Substitutions in a nanobody designed against GmhB

The surface covered by this nanobody combined a hydrophobic patch of helical phenylalanine and isoleucine side chains with a short strand and neighbouring loops that carried several charges. It belonged to GmhB, the D-glycero-D-manno-heptose 1,7-bisphosphate phosphatase from Nostocales. Every structure and binding outcome described here was predicted computationally, not measured.

Target sequence: MKSLEDAIAEQQYTLELIPQLEAVYFCPDMKGLVVYRVTRNDAVKLADHTPDGEFLEEKFRYRKPGAGMIFRASIDFDIDLTKSWMIGDRDEDEKAAKAAGVNFMPAEIWHMRFTPGMYEIRQATQSQLEFLEGINLN

Starting nanobody: QVQLVESGGGLVQAGGSLRLSCAASGFTVRKQLMYWYRQAPGKEREWVAAIFGGPLVVEYADSVKGRFTISRDNAKNTVYLQMNSLKPEDTAVYYCYVYDNQKYWGQGTQVTVSA

This is the structural model for those sequences.
């Protein structure tokens, strides 16, 4: 089992390597009650427990398909979720995005952003295509 | 020193409405998952509603869906529970709750719904 301190250090190293990232959130517990937010400057433990510590409503859990990390990030960075995109490769990722009301991009479609013609072949939705076209024109 | 103070309870006839308030101090309600619970005499405390952020980030117990609405006013640091179409089964002491490094409860406000 990786220690909590090791996990934090890994995320801080990732943040150093990728200047475009603002923060990393991870959930260390199986019940999805706790999340850590890691930035280049700090790591903060956040928790949203029911009174007995046993139960958090599924939508609010920090472990996917709960949307808790997305909601926490939206609060922390003042994000308009309706104009935002979540990229993921698992069913749980898409379920979390739906629960949060955020747009979802399959990772396989996202990975094609450097070859603009290819995503039309892969059954991308019209909204996915429009978003990808907007970022590729930069 | 986190503090939660409920108000707005009272006696109401079935079918009526009440709005409960939970005034918070010592933390910012915008940044926390806030809950309403209730406890009827002789029963265990049960969850009623929760809010995390804006109006799209709310959940309700099945027994109150469509009748109760949780909301908040960030400027007043207050969470509300609008209770419509009240039934005698809704009779309980209503509590707001937050976890902020430890558990905090308000003192509760009594809601009594007469037939």
């Amino acid at each position: 089992m990786k220690s909590l301190e090791d996990a934090i250090a890994e995320q801080q190293y990732t943040l150093e390597l990728i200047p475009q990232l603002e923060a990393v959130y991870f959930c260390p517990d199986m019940k999805g009650l706790v999340v850590y937010r890691v930035t280049r400057n700090d790591a903060v433990k956040l928790a949203d427990h029911t009174p007995d510590g046993e139960f958090l409503e599924e939508k609010f859990r920090y472990r996917k398909p709960g949307a808790g990390m997305i909601f926490r990030a939206s609060i922390d960075f003042d994000i308009d979720l309706t104009k935002s995109w979540m990229i993921g490769d698992r069913d749980e990722d898409e379920k979390a995005a739906k629960a949060a009301g955020v747009n979802f991009m399959p990772a396989e479609i996202w990975h094609m952003r450097f070859t603009p013609g290819m995503y039309e072949i892969r059954q991308a939705t019209q909204s996915q295509l429009e978003f990808l076209e907007g970022i590729n024109l930069n | 020193q986190v503090q939660l103070v409920e108000s707005g309870g009272g006696l109401v006839q079935a079918g009526g409405s009440l709005r409960l308030s939970c005034a918070a101090s010592g933390f910012t309600v915008r940044k926390q998952l806030m809950y309403w619970y209730r406890q009827a005499p002789g029963k265990e405390r049960e969850w009623v509603a929760a809010i995390f952020g804006g109006p799209l980030v709310v959940e309700y117990a099945d027994s109150v869906k469509g009748r109760f609405t949780i909301s908040r006013d960030n400027a007043k640091n207050t969470v509300y529970l609008q209770m419509n179409s009240l039934k005698p089964e809704d009779t309980a002491v209503y509590y707001c709750y937050v976890y902020d490094n430890q558990k905090y409860w308000g003192q509760g406000t009594q809601v009594t719904v007469s037939a």

Residues are numbered sequentially along each chain, not by an antibody scheme. In the starting design, the first baseline, CDR2 lay over target F60, F71 and I75, CDR1 reached target R72 and D78, and CDR3 followed the target from A47 to P51.

Trial 1 made K31W+L56Q. The backbone of binder K31, in CDR1, had hydrogen-bonded to target R72, while binder L56, in CDR2, had grazed target K59. The variant ranked far lower. It could not be placed reliably on the target, so contacts offered no explanation.

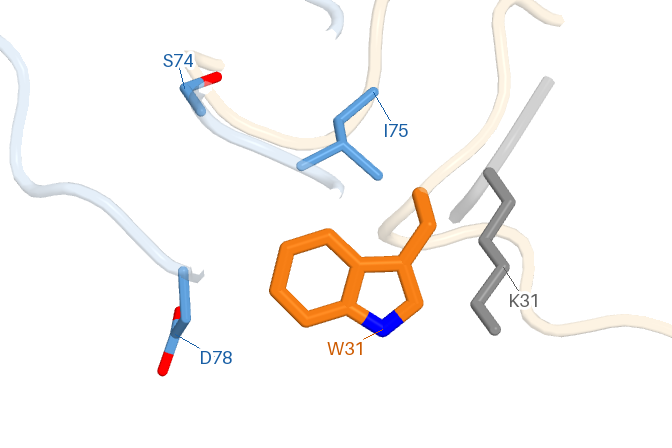
K31W near target S74, I75 and D78, with the old side chain gray, the new one orange and target residues blue. These views use one predicted model apiece and draw its polar contacts as dashes; only those that persist from model to model count as bonds in the text.

Trial 2 introduced L33K+F52Q. L33 in CDR1 had rested against target D48 and F60, and F52 in CDR2 against target F60, F71, R72 and I75. The pair was predicted to be strongly deleterious. No dependable binding arrangement emerged, plausibly because polar groups are costly to bury against a hydrophobic patch.

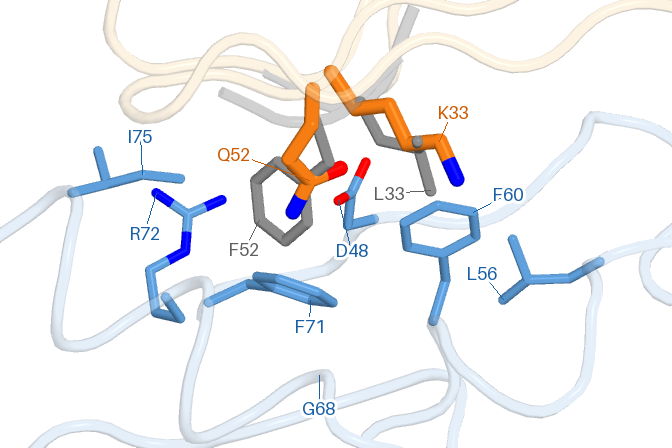
L33K+F52Q with target residues including D48, F60, F71, R72 and I75.

Trial 3 tested G53D+Y99P. G53 in CDR2 had brushed target I75, and Y99 in CDR3 had lain against target A47 and H49. This design ranked lower, and its placement was uncertain. Proline may have distorted CDR3, or aspartate may have suited its nonpolar neighbour poorly.

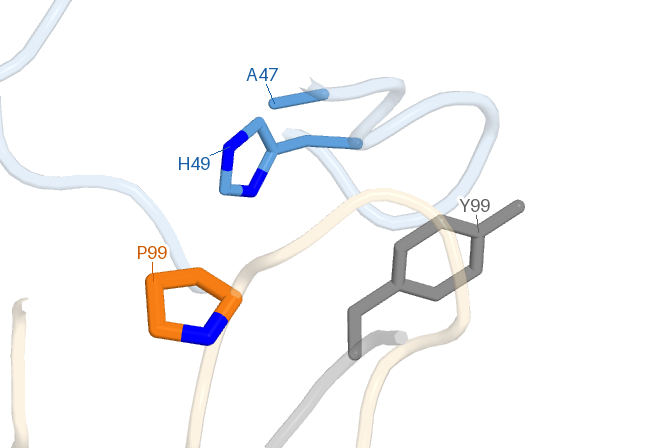
Y99P beside target A47 and H49.

Trial 4 made Q32E in CDR1, where glutamine had lightly touched target D48 and R72. The substitution was predicted to be deleterious. E32 formed a salt bridge with target R72, and binder K31 and P55 gained packing, but binder Y97 lost its hydrogen bonds to the target backbone at H49 and T50. Those losses may have outweighed the gains.

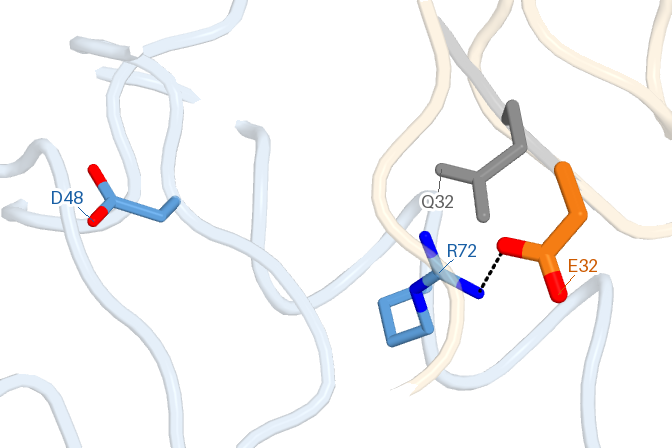
Q32E with target D48 and R72.

Trial 5 combined F52L+Y97D. Binder F52 had covered the hydrophobic patch, while Y97 in CDR3 had contacted target H49, T50 and P51. The combination ranked lower. With no trustworthy model of the complex, the cause remained open, although replacing a well-packed ring with a small charged group was a reasonable suspect.

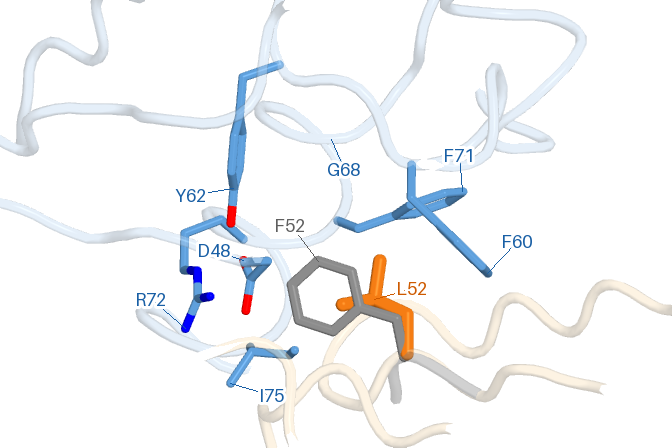
F52L laid onto the earlier design's pose, with target residues including F60, F71, R72 and I75.

Trial 6 made F52I+V57P in CDR2. Both old residues had touched target F60 and F71, with F52 also reaching R72 and I75. The variant ranked higher and became the baseline. The nanobody shifted: I52 sat against target F71 and I75, and P57 had no persistent contact. Binder L33 moved from target D48 and F60 to F71 and I75, binder Y35 left target T50, and binder Q32 gained a hydrogen bond to target R72. A smaller hydrophobic side chain and a stiffer backbone may have allowed a better fit, but their effects were not separated.

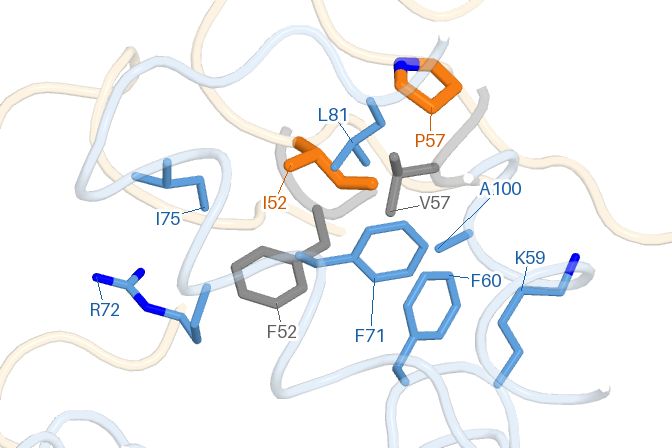
F52I+V57P with target residues including F60, F71, R72 and I75.

Trial 7 introduced Y35R+Y99F. Y35 in CDR1 had leaned on target L56 and F60, and binder Y99 on target L46, A47 and D48. The prediction was deleterious. The nanobody moved again, with R35 forming a salt bridge to target D48 and touching T50, and F99 meeting target A47 and H49. Binder L33 returned to its earlier partners and Q32 lost its hydrogen bond, suggesting that the pair partly undid the previous shift.

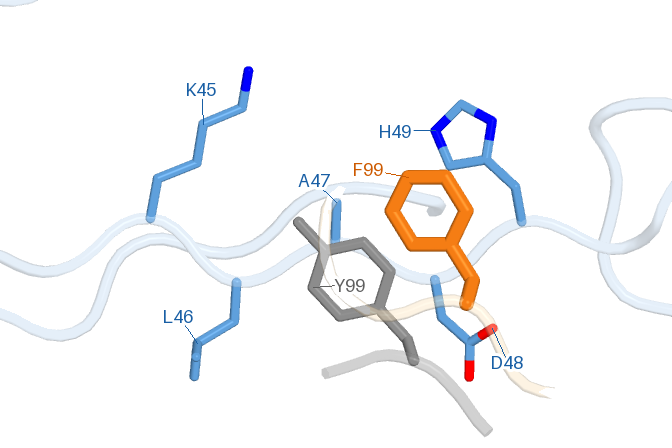
Y99F alongside target K45 through H49.

Trial 8 tested L56G in CDR2, where the binder's leucine now lay against target S74 and L81. Predicted to be beneficial, it was carried into the baseline. G56 held no lasting contact, but binder P55 gained packing against target D78, and binder P57 against target L81. Glycine's small size and backbone freedom probably helped the flanking prolines settle onto the surface.

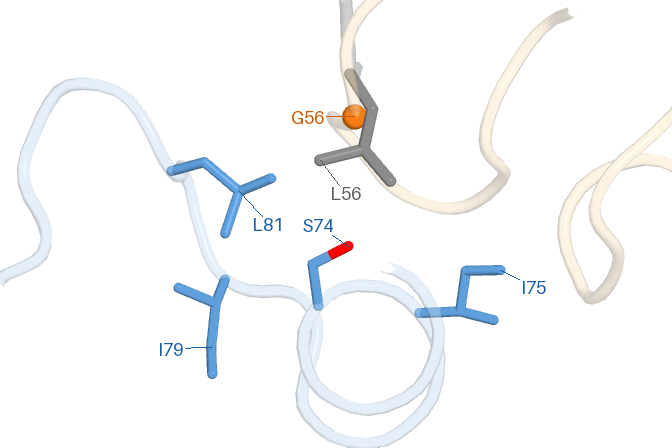
L56G near target S74, I75, I79 and L81.

Trial 9 made L33I in CDR1, where leucine by then only skimmed target F60, R72 and I75. The design ranked higher and replaced the baseline. I33 made similarly faint contact with target F71 and I75, so contacts did not explain the gain. Isoleucine's preference for extended backbone shapes might have contributed.

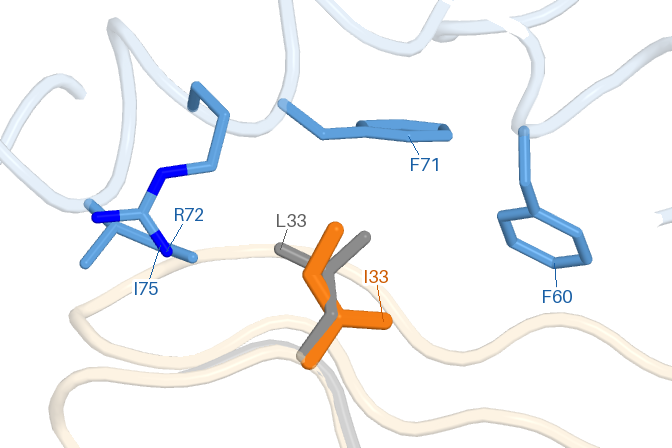
L33I with target F60, F71, R72 and I75.

Trial 10 introduced Y99W in CDR3, where tyrosine had covered target L46, A47 and D48. The substitution was predicted to be neutral and was not kept. W99 spread from target K45 to H49 and hydrogen-bonded to the backbone of D48. Tyrosine apparently already supplied what this strand could reward.

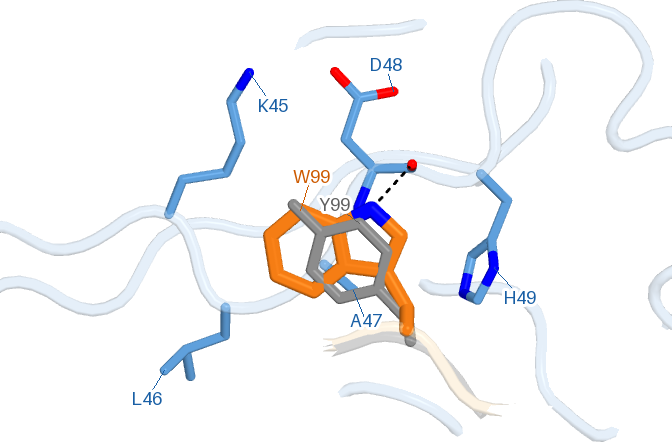
Y99W alongside target K45 through H49.

Trial 11 combined T28A+P55R. T28 in CDR1 had no regular partner, while P55 in CDR2 had rested on target D78 and I79. The ranking was about the same, and the baseline stayed. A28 also lacked a partner. R55 formed a salt bridge with target D78 and a hydrogen bond to its backbone, but binder R30 lost its own bridge to D78, perhaps making this an even trade.

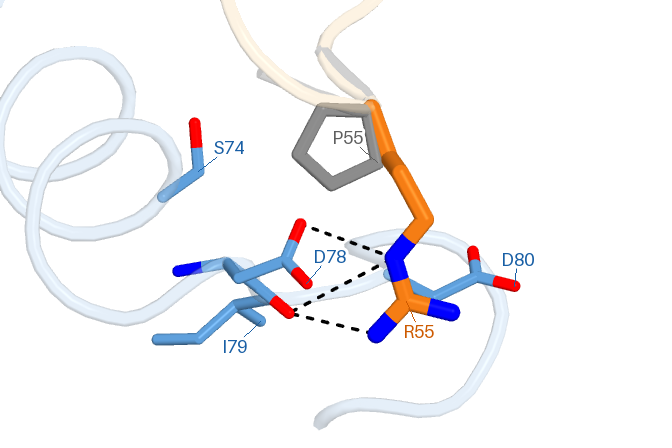
P55R near target S74, D78, I79 and D80.

Trial 12 made P55G+P57F in CDR2. P55 had contacted target D78 and I79, and P57 target F71. This variant ranked far lower. G55 kept no stable contact, and F57 only grazed target A100. Farther away, binder Y97 left target F55, and binder K103 exchanged hydrogen bonds to the target backbone at H49 and P51 for one at T50. Removing both prolines from a glycine-rich loop may have loosened it, though the bulk of phenylalanine could also have mattered.

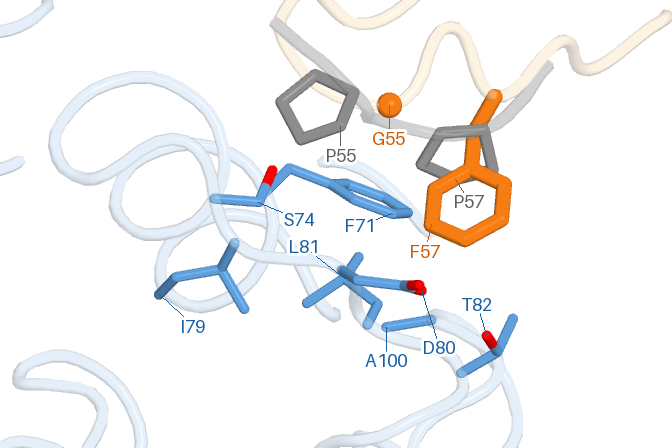
P55G+P57F with target residues including F71, I79, L81 and A100.

Trial 13 tested P55R alone, replacing the binder proline that lay on target D78 and I79. It was predicted to be neutral and was set aside. R55 touched target D78 and D80 and formed a salt bridge with D78. Binder R30 kept its bridge this time, so competition between the arginines could not be the whole explanation. The new charge pair may simply have been worth no more than proline's packing and rigidity.

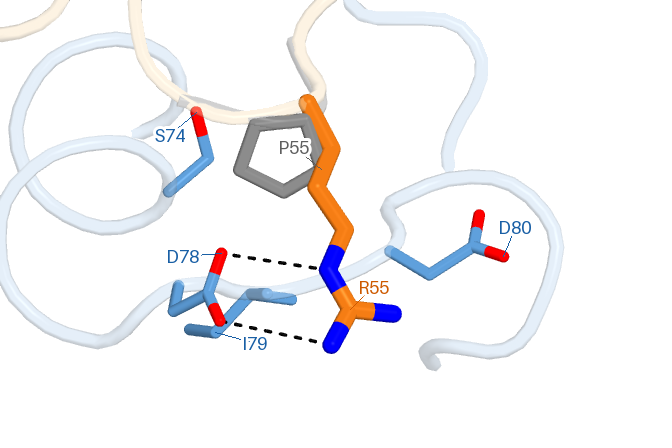
P55R with target S74, D78, I79 and D80.

Trial 14 paired P55R+D100Y. Binder P55 had met target D78 and I79, whereas D100 in CDR3 had no consistent contact. The pair ranked about level with the baseline, which was retained. R55 again bridged to target D78 and also reached I79 and D80, while binder P57 lost target F71. Y100 found no steady partner, which probably left its ring little to contribute.

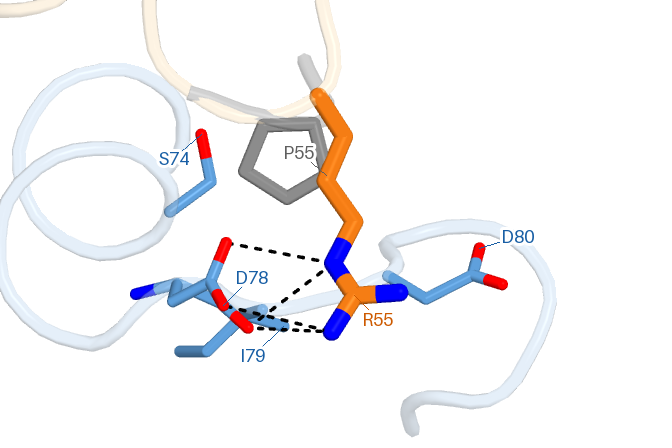
P55R beside target S74, D78, I79 and D80.

Trial 15 introduced Q32E+P55R. Binder Q32 had hydrogen-bonded to target R72, and P55 had touched target D78 and I79. The prediction was neutral, and neither substitution was adopted. E32 and R55 formed salt bridges with target R72 and D78, respectively, but binder R30 lost its bridge and P57 its contact with target F71. As in trial 4, the bridge from E32 came alongside losses that may have offset it.

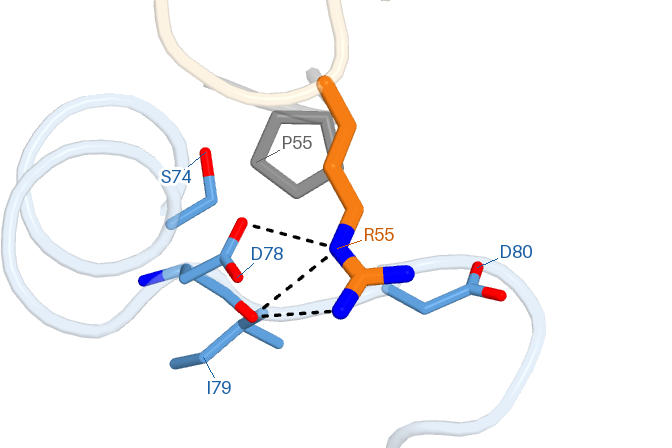
P55R and target residues S74, D78, I79 and D80.

Trial 16 made M34I+P55R. M34 in CDR1 had no sustained target contact, and binder P55 had sat against target D78 and I79. The ranking hardly changed, leaving the baseline in place. R55 engaged target D78 as before, and I34 stayed out of the interface, where a conservative change was apparently tolerated.

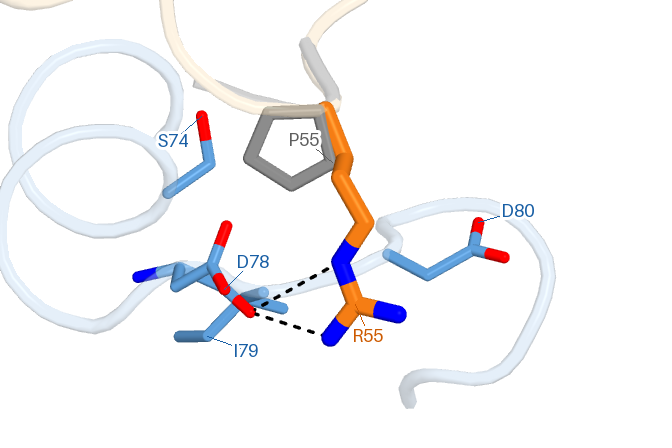
P55R shown with target S74, D78, I79 and D80.

Trial 17 tested I52V in CDR2, where isoleucine had pressed against target F71 and I75. The substitution was predicted to be neutral and was not carried forward. V52 kept both partners, suggesting that isoleucine's extra carbon was dispensable.

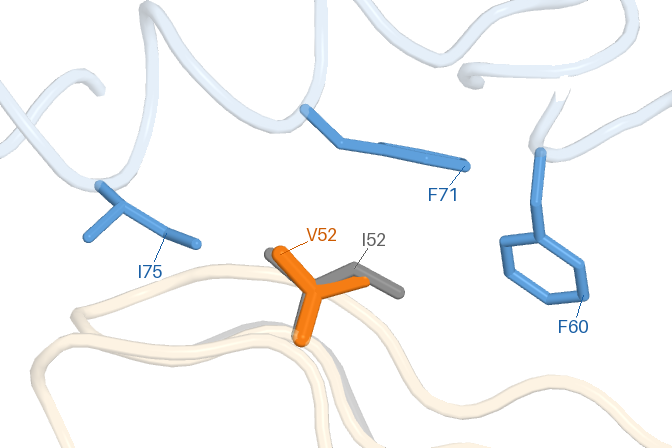
I52V with target F60, F71 and I75.

The best design was the baseline reached in trial 9, carrying L33I+F52I+L56G+V57P. It ranked far higher than the start, and its interface was predicted with confidence.

Final nanobody: QVQLVESGGGLVQAGGSLRLSCAASGFTVRKQIMYWYRQAPGKEREWVAAIIGGPGPVEYADSVKGRFTISRDNAKNTVYLQMNSLKPEDTAVYYCYVYDNQKYWGQGTQVTVSA

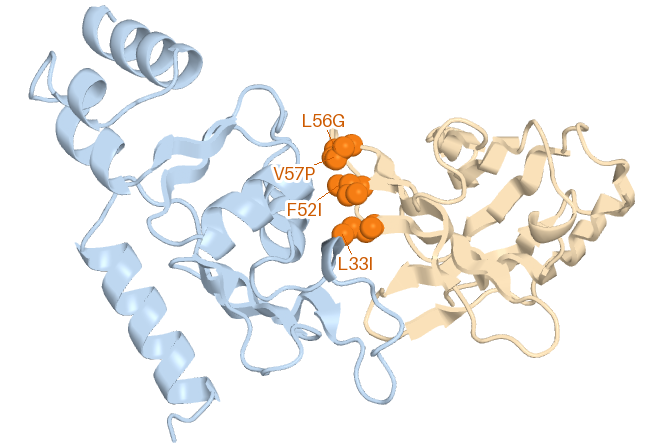
The whole final complex, with the target pale blue, the binder pale orange and side chains that differ from the start as orange spheres.

Against this target, the predictions favored a compact, branched hydrophobic residue at binder position 52, either isoleucine or valine, facing target F71 and I75, with isoleucine nearby at binder position 33. They also favored a CDR2 loop with glycine at 56 and proline at 57, while position 55 accepted proline or arginine beside target D78. Binder position 99 was served equally well by tyrosine or tryptophan along the target strand.

The rest of the modelled interface was not tested residue by residue. Binder Y35, W47, A50 and E59 surrounded target F60, binder Y37, Y97 and W105 met target F55, and binder Y97 and K103 held target H49. At the polar edge, binder R30 paired with target D78, and binder K31 and Q32 hydrogen-bonded to target R72.

The predictions disfavored variants that put charged or polar residues at binder positions 33 and 52, replaced Y35 or Y97 with a charge, or removed both CDR2 prolines, as well as K31W+L56Q and G53D+Y99P, although all of this evidence came from paired substitutions. Added salt bridges never raised the ranking, so predicted binding appeared to gain more from hydrophobic fit and loop shape than from extra charge pairs.